The target is an antibiotic biosynthesis monooxygenase from Micromonospora.

Target sequence, possibly a single domain of the protein: MLTLVAIVEFPTGAESDGQRYEDDVLALLGRHGGELERRLRSTAGRSEVHVIRFADRAGYESFLVDPQRAALRTALGEAAPTTRVIEVHEV

Starting nanobody, numbered sequentially along the chain: EVQLVESGGGVVQPGGSLRLSCVASRIISGRSAMAWYRQTPGNQRDWLATINRLGTLDYADSVKGRFTVSRDNAKNTVYLQMNSLRPEDTALYYCRDVLRVYWGQGTLVTVSS

Structure prediction before any mutation:
Amino acid sequence: MLTLVAIVEFPTGAESDGQRYEDDVLALLGRHGGELERRLRSTAGRSEVHVIRFADRAGYESFLVDPQRAALRTALGEAAPTTRVIEVHEV
Amino acid sequence: EVQLVESGGGVVQPGGSLRLSCVASRIISGRSAMAWYRQTPGNQRDWLATINRLGTLDYADSVKGRFTVSRDNAKNTVYLQMNSLRPEDTALYYCRDVLRVYWGQGTLVTVSS
Repeated sequence: MLTLVAIVEFPTGAESDGQRYEDDVLALLGRHGGELERRLRSTAGRSEVHVIRFADRAGYESFLVDPQRAALRTALGEAAPTTRVIEVHEV
Repeated sequence: EVQLVESGGGVVQPGGSLRLSCVASRIISGRSAMAWYRQTPGNQRDWLATINRLGTLDYADSVKGRFTVSRDNAKNTVYLQMNSLRPEDTALYYCRDVLRVYWGQGTLVTVSS
């Protein structure tokens, strides 16, 4: 079991395109044994926080290199969000 | 605001077929990605299939060729057609908007001789 917190920041003016990108990327989680636990959006809509669980690290690694995920990011270009990922656990 | 209700489960013999329905209680965008899962007691939920925003289908190897997902946007419904059912397909079946964090009660499928 692997739990991640992803902090997503959208470029100014690209919030809607970035949010759709995140919708499409999150739809790929299931095939990699991943599951969205929480999705939070900042009040201004410029940031999101995702809590994602993977059955194991191999699933997370295959998600990172998924060609469809890569194609989605390439299509977005300069509007692509920046994402910081933190591995977490219960305390 | 949107609630998903699974139905169509039941008892069926091996080799049989069932069609599950997942009906939204309110209008959902036909652009939502929807997925089917199943769960047996004491185990994690297994992903079975996804229909993405653009209508692209993806299936787990364990059900590929036997299960088919379809969507009827006019009825706010996603279907899981299950053919060539086996005893190991016995489970509680869930649909999910992949962007939502809540699970419904599911619909029970029992495959037994």

All the structures and effects on binding described here come from computation, not experiment.

The first trial is T50L, in the binder's CDR2, where Thr50 only grazes the target's Ala27. The mutant is predicted to bind more tightly than the starting nanobody and becomes the working design. Leu50 makes the same glancing contact, so the contacts don't explain the gain, though a nonpolar side chain may be a better neighbour for the alanine's methyl group.

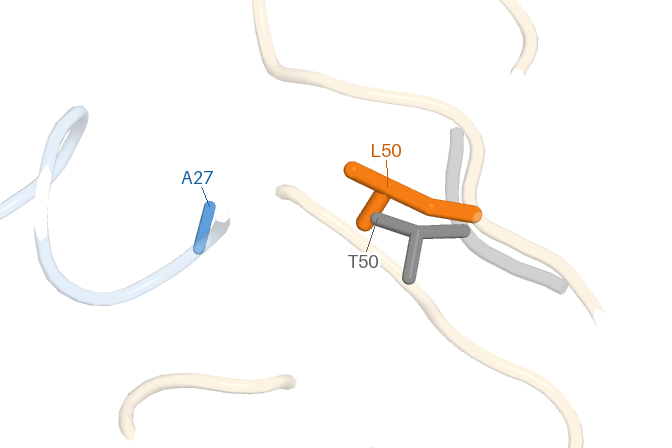
T50L beside the target's Ala27, with the old side chain in gray, the new one in orange and the target in blue. Dashes in these pictures mark polar contacts in a single prediction; the discussion ignores those that don't recur across predictions.

Next is R53P, also in CDR2. The binder's Arg53 forms a salt bridge with the target's Asp24 and lies against its Arg20, despite their like charges. R53P is likely a major setback. Pro53 keeps no lasting contact with the target, and proline may add to the loss of the salt bridge by constraining the loop.

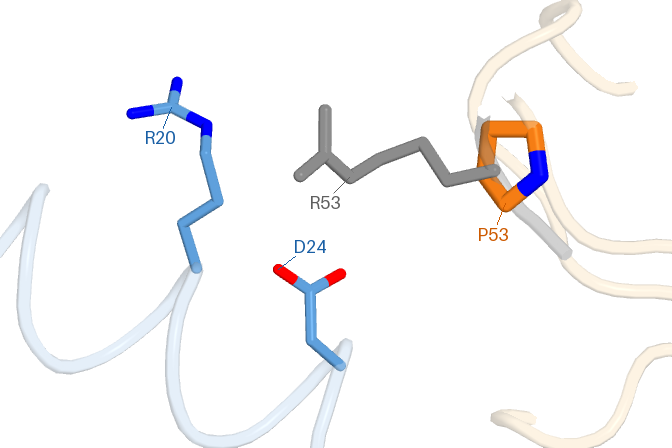
R53P with the target's Arg20 and Asp24.

A33W replaces a CDR1 alanine that just brushes the target's Ala27. Predicted binding worsens sharply. Trp33 rests on Ala27 and hydrogen-bonds to the target's Asp24, but the binder's Arg53 loses its hold on both Asp24 and Arg20. The indole seems to displace an interaction worth more than those it brings.

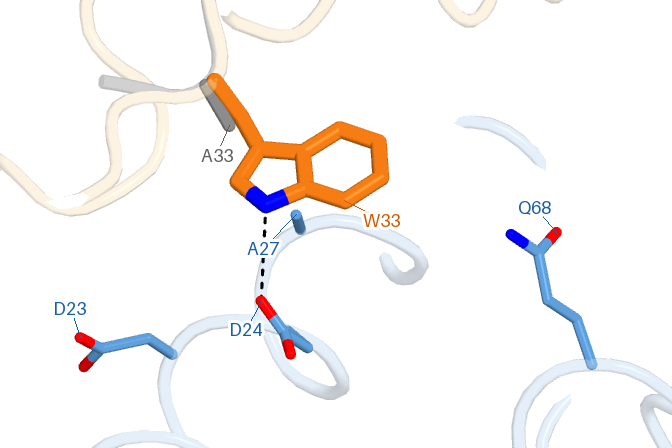
A33W with the target's Asp23, Asp24, Ala27 and Gln68.

D58V removes the CDR2 aspartate that forms a salt bridge with the target's Arg31. The computed binding is much looser than that of the working design, and the binder can no longer be placed reliably. Valine offers the arginine no countercharge, which suggests that this ion pair helps fix the nanobody's position.

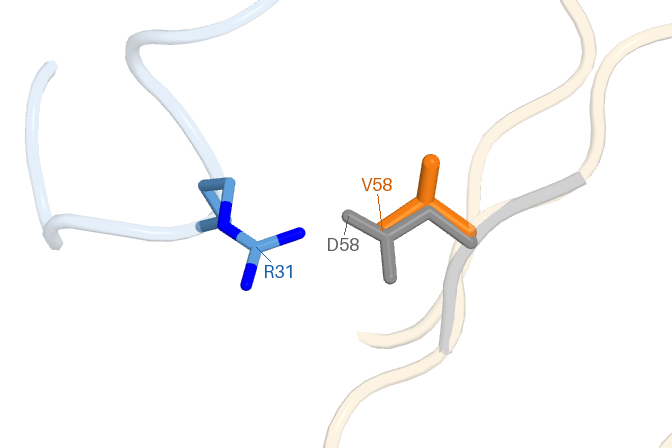
D58V, laid onto the earlier design's pose, with the target's Arg31.

One residue away, L57P changes a CDR2 leucine with no consistent target contact. The model makes it a wash, and Leu57 stays. Pro57 does not engage the target either, and the backbone here apparently tolerates its ring.

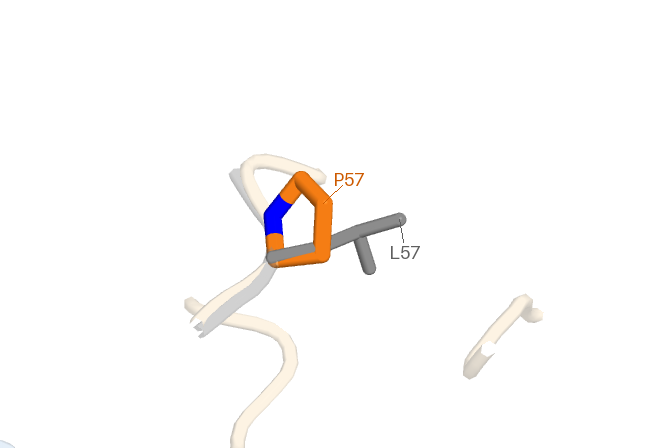
L57P, with no target residue close enough to draw.

L99F moves to CDR3, where Leu99 sits against the target's Asp23 and Leu26. Binding is expected to weaken. Phe99 keeps the Asp23 contact and makes a backbone hydrogen bond to the target's Arg39, but it leaves Leu26. The larger, flat ring probably fits this spot less well.

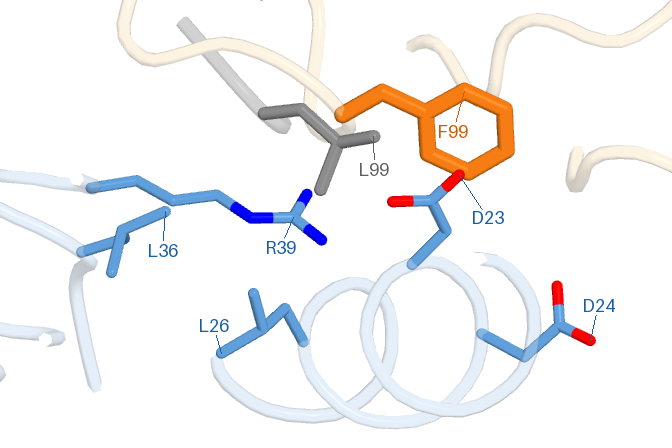
L99F with the target's Asp23, Asp24, Leu26, Leu36 and Arg39.

L50P revisits the binder's Leu50, which lightly touches the target's Ala27. This mutant is predicted to bind far more loosely than the working design, and no dependable pose emerges. So small a contact hardly accounts for that. More plausibly, proline, which has no backbone NH, disturbs the strand leading into CDR2.

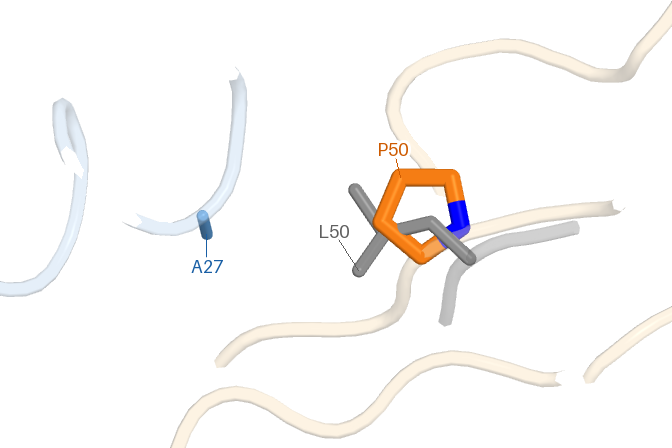
L50P with the target's Ala27.

D58Q puts a neutral amide in place of Asp58, the binder's salt-bridge partner for the target's Arg31. The prediction is a severe setback, again with no convincing placement of the binder. Glutamine can hydrogen-bond yet does not rescue the site, so polarity alone appears to be no substitute for the short, charged aspartate.

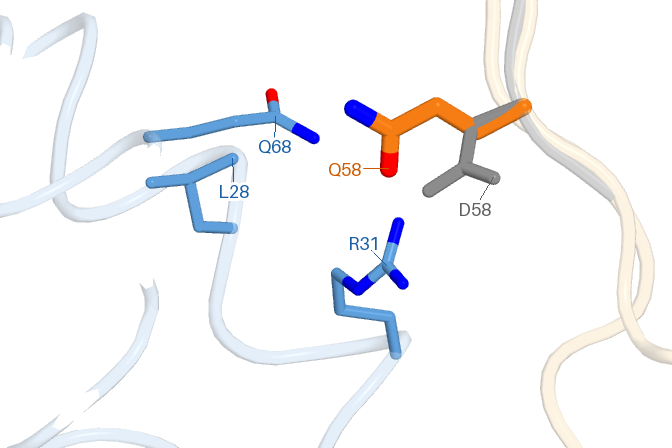
D58Q, laid onto the earlier design's pose, with the target's Leu28, Arg31 and Gln68.

R53L/L99G changes two loops together. The binder's Arg53 contacts the target's Arg20 and Asp24, and its Leu99 contacts Asp23 and Leu26. Modelled binding falls steeply, and the pose becomes uncertain. Losing a charge and a hydrophobic side chain at once may leave too little grip on this helical surface, but the trial cannot apportion the blame.

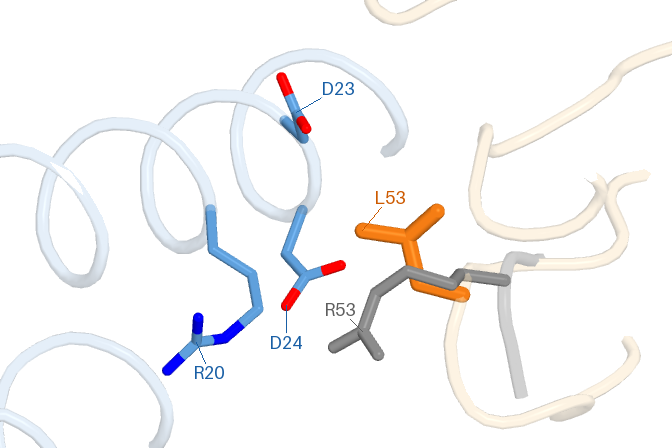
R53L, from the double mutant, with the target's Arg20, Asp23 and Asp24.

R53N swaps the binder's Arg53, with its salt bridge to the target's Asp24 and contact with Arg20, for a short polar residue. Binding is likely looser than in the working design. Asn53 scarcely reaches Asp24. Instead, the binder's own Arg31, in CDR1, takes over the salt bridge and the contact with Arg20. That stand-in may cushion the loss, and it suggests that the site favors an arginine.

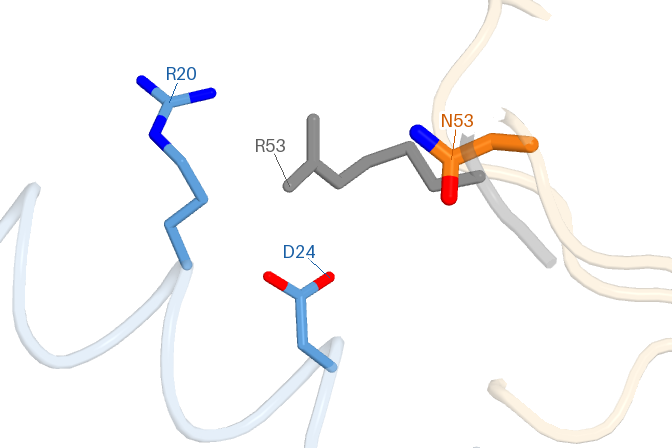
R53N with the target's Arg20 and Asp24.

D58P again replaces the binder aspartate that pairs with the target's Arg31. It is predicted to be a large step backward. Pro58 only skims the target's Arg31 and Gln68, the pose shifts, and the binder's Arg96 in CDR3 loses its hydrogen bond to the backbone of the target's Leu36. Valine, glutamine and proline all lack the negative charge, the simplest explanation for their shared result.

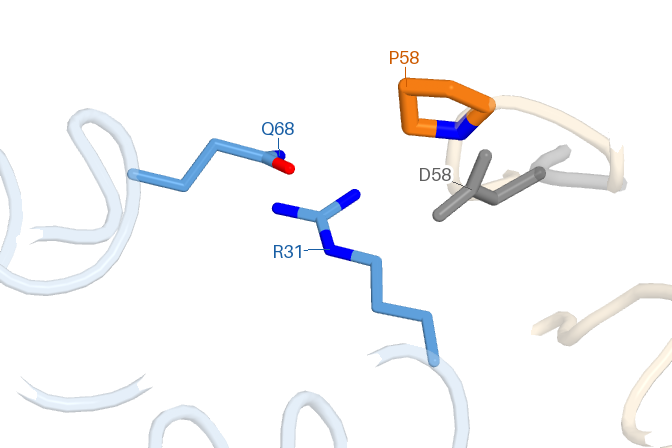
D58P with the target's Arg31 and Gln68.

A33V modestly enlarges the binder's Ala33, which is in marginal contact with the target's Ala27. Computed binding worsens. Val33 settles against Ala27, but in CDR3 Val98 comes off that same alanine and Arg96 no longer lies against the target's Glu35. As with tryptophan, added bulk here seems to cost the binder contacts elsewhere.

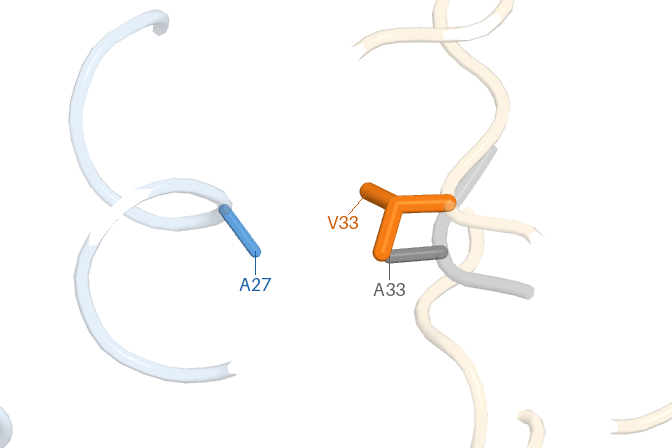
A33V with the target's Ala27.

L50Y/L99F makes two binder leucines aromatic. Leu50 brushes the target's Ala27, while Leu99 leans on its Asp23 and Leu26. The pair is expected to bind much more weakly than the working design, and the model finds no trustworthy arrangement. L99F alone did less harm, so Tyr50 probably adds to the damage, perhaps by crowding the space over Ala27.

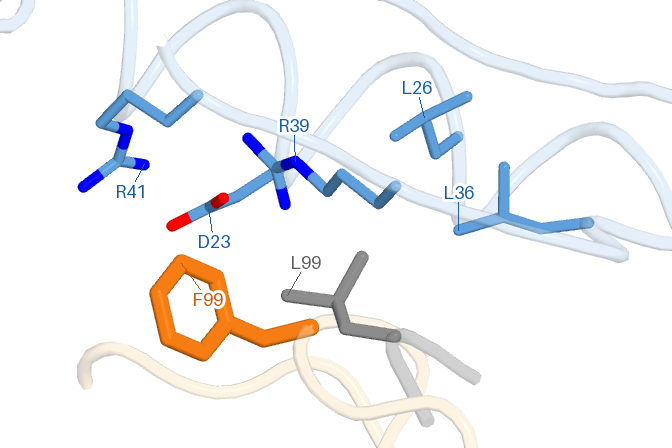
L99F, from the double mutant, with the target's Asp23, Leu26, Leu36, Arg39 and Arg41.

A33Y/L50F alters two binder residues that each graze the target's Ala27. The combination is likely a heavy setback. Tyr33 lies on the target's Ala27 and Asp24 and hydrogen-bonds to the latter, Phe50 makes only a faint contact with the target's Arg31, and the binder's Leu99 parts from Leu26. Neither mutation is tested alone, but the result is consistent with there being little room around Ala27.

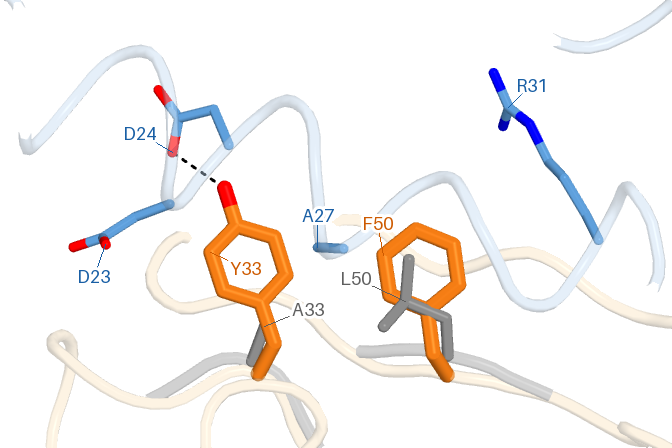
A33Y/L50F with the target's Asp23, Asp24, Ala27 and Arg31.

L54Y/L99S pairs a change at CDR2's Leu54, which has no regular target contact, with one at Leu99, which touches the target's Asp23 and Leu26. Predicted binding improves, and both mutations enter the working design. Tyr54 lies against the target's Asp24 and hydrogen-bonds to it, while Ser99 makes a backbone hydrogen bond to the target's Arg39. Meanwhile, the binder's Arg96 stops resting on Glu35, and its framework Arg45 comes near the target's like-charged Arg53. Tyrosine's new hold on Asp24 is an attractive explanation, especially as Phe99 made a backbone bond to Arg39 without a net gain, but the credit belongs to the pair.

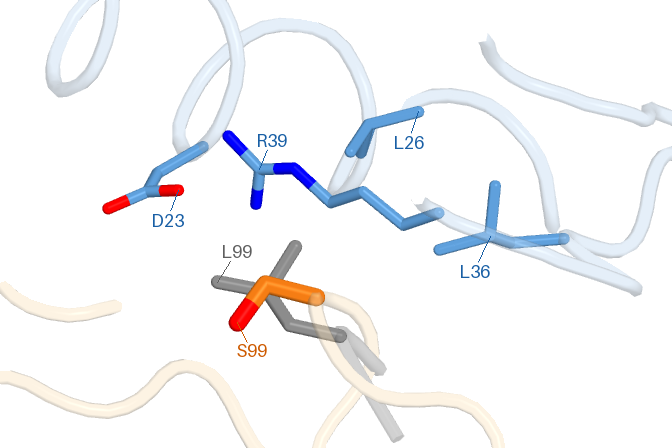
L99S, from the double mutant, with the target's Asp23, Leu26, Leu36 and Arg39.

V98A trims the CDR3 valine that rests on the target's Ala27. The binder is modelled as tighter than the working design, so Ala98 is carried forward. It still covers Ala27, the binder's Arg100 gains a salt bridge to the target's Asp23, and the binder's Arg45 is no longer close to the target's Arg53. The smaller side chain may let CDR3 settle where its charges are better matched.

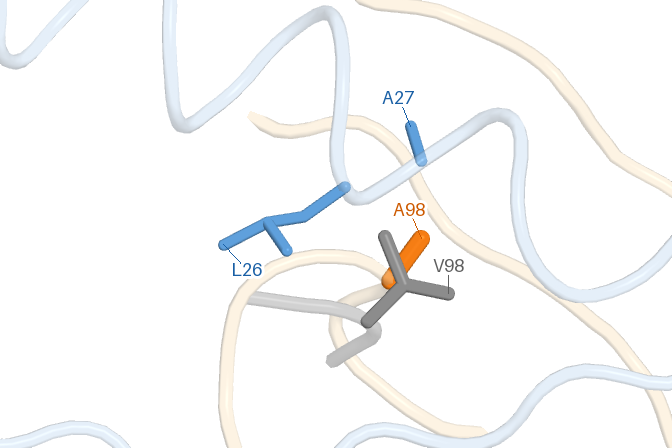
V98A with the target's Leu26 and Ala27.

S29K adds a positive charge in CDR1, at a serine that makes no sustained contact with the target. It likely makes little difference, and Ser29 is retained. Lys29 finds no partner either, presumably because it lies too far from the target's acidic residues.

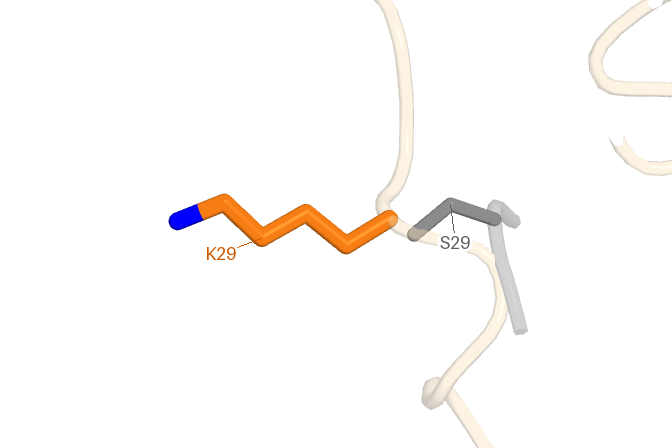
S29K, with no target residue near enough to draw.

R53L is now tried alone. In the working design, the binder's Arg53 forms salt bridges with the target's Asp23 and Asp24 and still lies against Arg20. Binding is predicted to worsen, so the arginine stays. Leu53 makes only passing contact with Asp24, and the neighbouring Tyr54 loses both its packing and its hydrogen bond there. The arginine seems to supply the charge and also help keep the tyrosine in place.

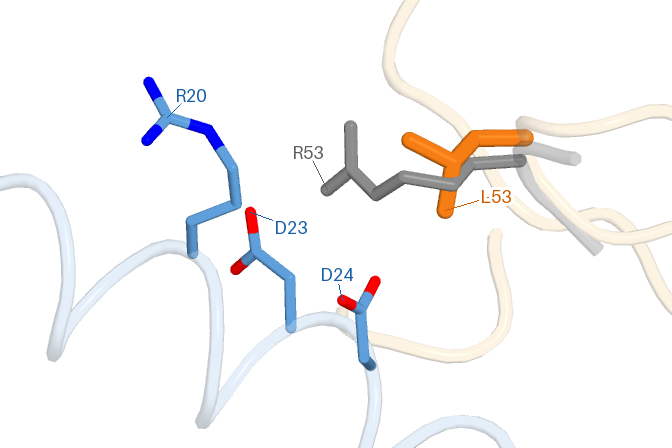
R53L with the target's Arg20, Asp23 and Asp24.

The best design overall is T50L/L54Y/V98A/L99S, which has a confidently modelled interface and is predicted to bind far better than the starting nanobody.

Final sequence: EVQLVESGGGVVQPGGSLRLSCVASRIISGRSAMAWYRQTPGNQRDWLALINRYGTLDYADSVKGRFTVSRDNAKNTVYLQMNSLRPEDTALYYCRDASRVYWGQGTLVTVSS

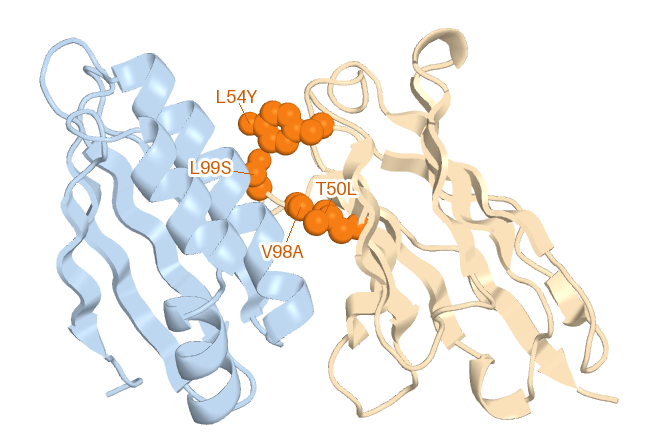
The final complex, with the target in pale blue, the binder in pale orange and the side chains that differ from the start as orange spheres.

The predictions favor a binder that answers the charges on the target's helical surface. Asp58 should stay opposite the target's Arg31, since every replacement tried carries a large computed penalty. The target's Asp23 and Asp24 are best met by arginines at binder positions 53 and 100, with Tyr54 hydrogen-bonding to Asp24. These pairings appear to outweigh the like charges nearby, the target's Arg20 for position 53 and its Arg39 and Arg41 for position 100.

Over the target's Ala27, the models prefer a close nonpolar fit, with alanine at binder positions 33 and 98 and leucine at 50. Serine serves at 99, at least alongside Tyr54, touching Asp23 and making a backbone hydrogen bond to Arg39.

The remaining contacts come from binder residues that were never varied, so their preferences are untested. Trp47 covers the target's Gly30 and Arg31. Along the target's strands, Arg45 and Trp103 engage Glu35, Arg96 hydrogen-bonds to the backbone of Leu36, and Val101 lies across Leu36, Glu37 and Arg38.

The predictions argue against removing the charge at binder position 53 or 58, enlarging 33, placing proline at 50 or phenylalanine at 99, and, less certainly, putting an aromatic ring at 50. A new contact is worth little on this target if it displaces the ones that already hold the binder in place.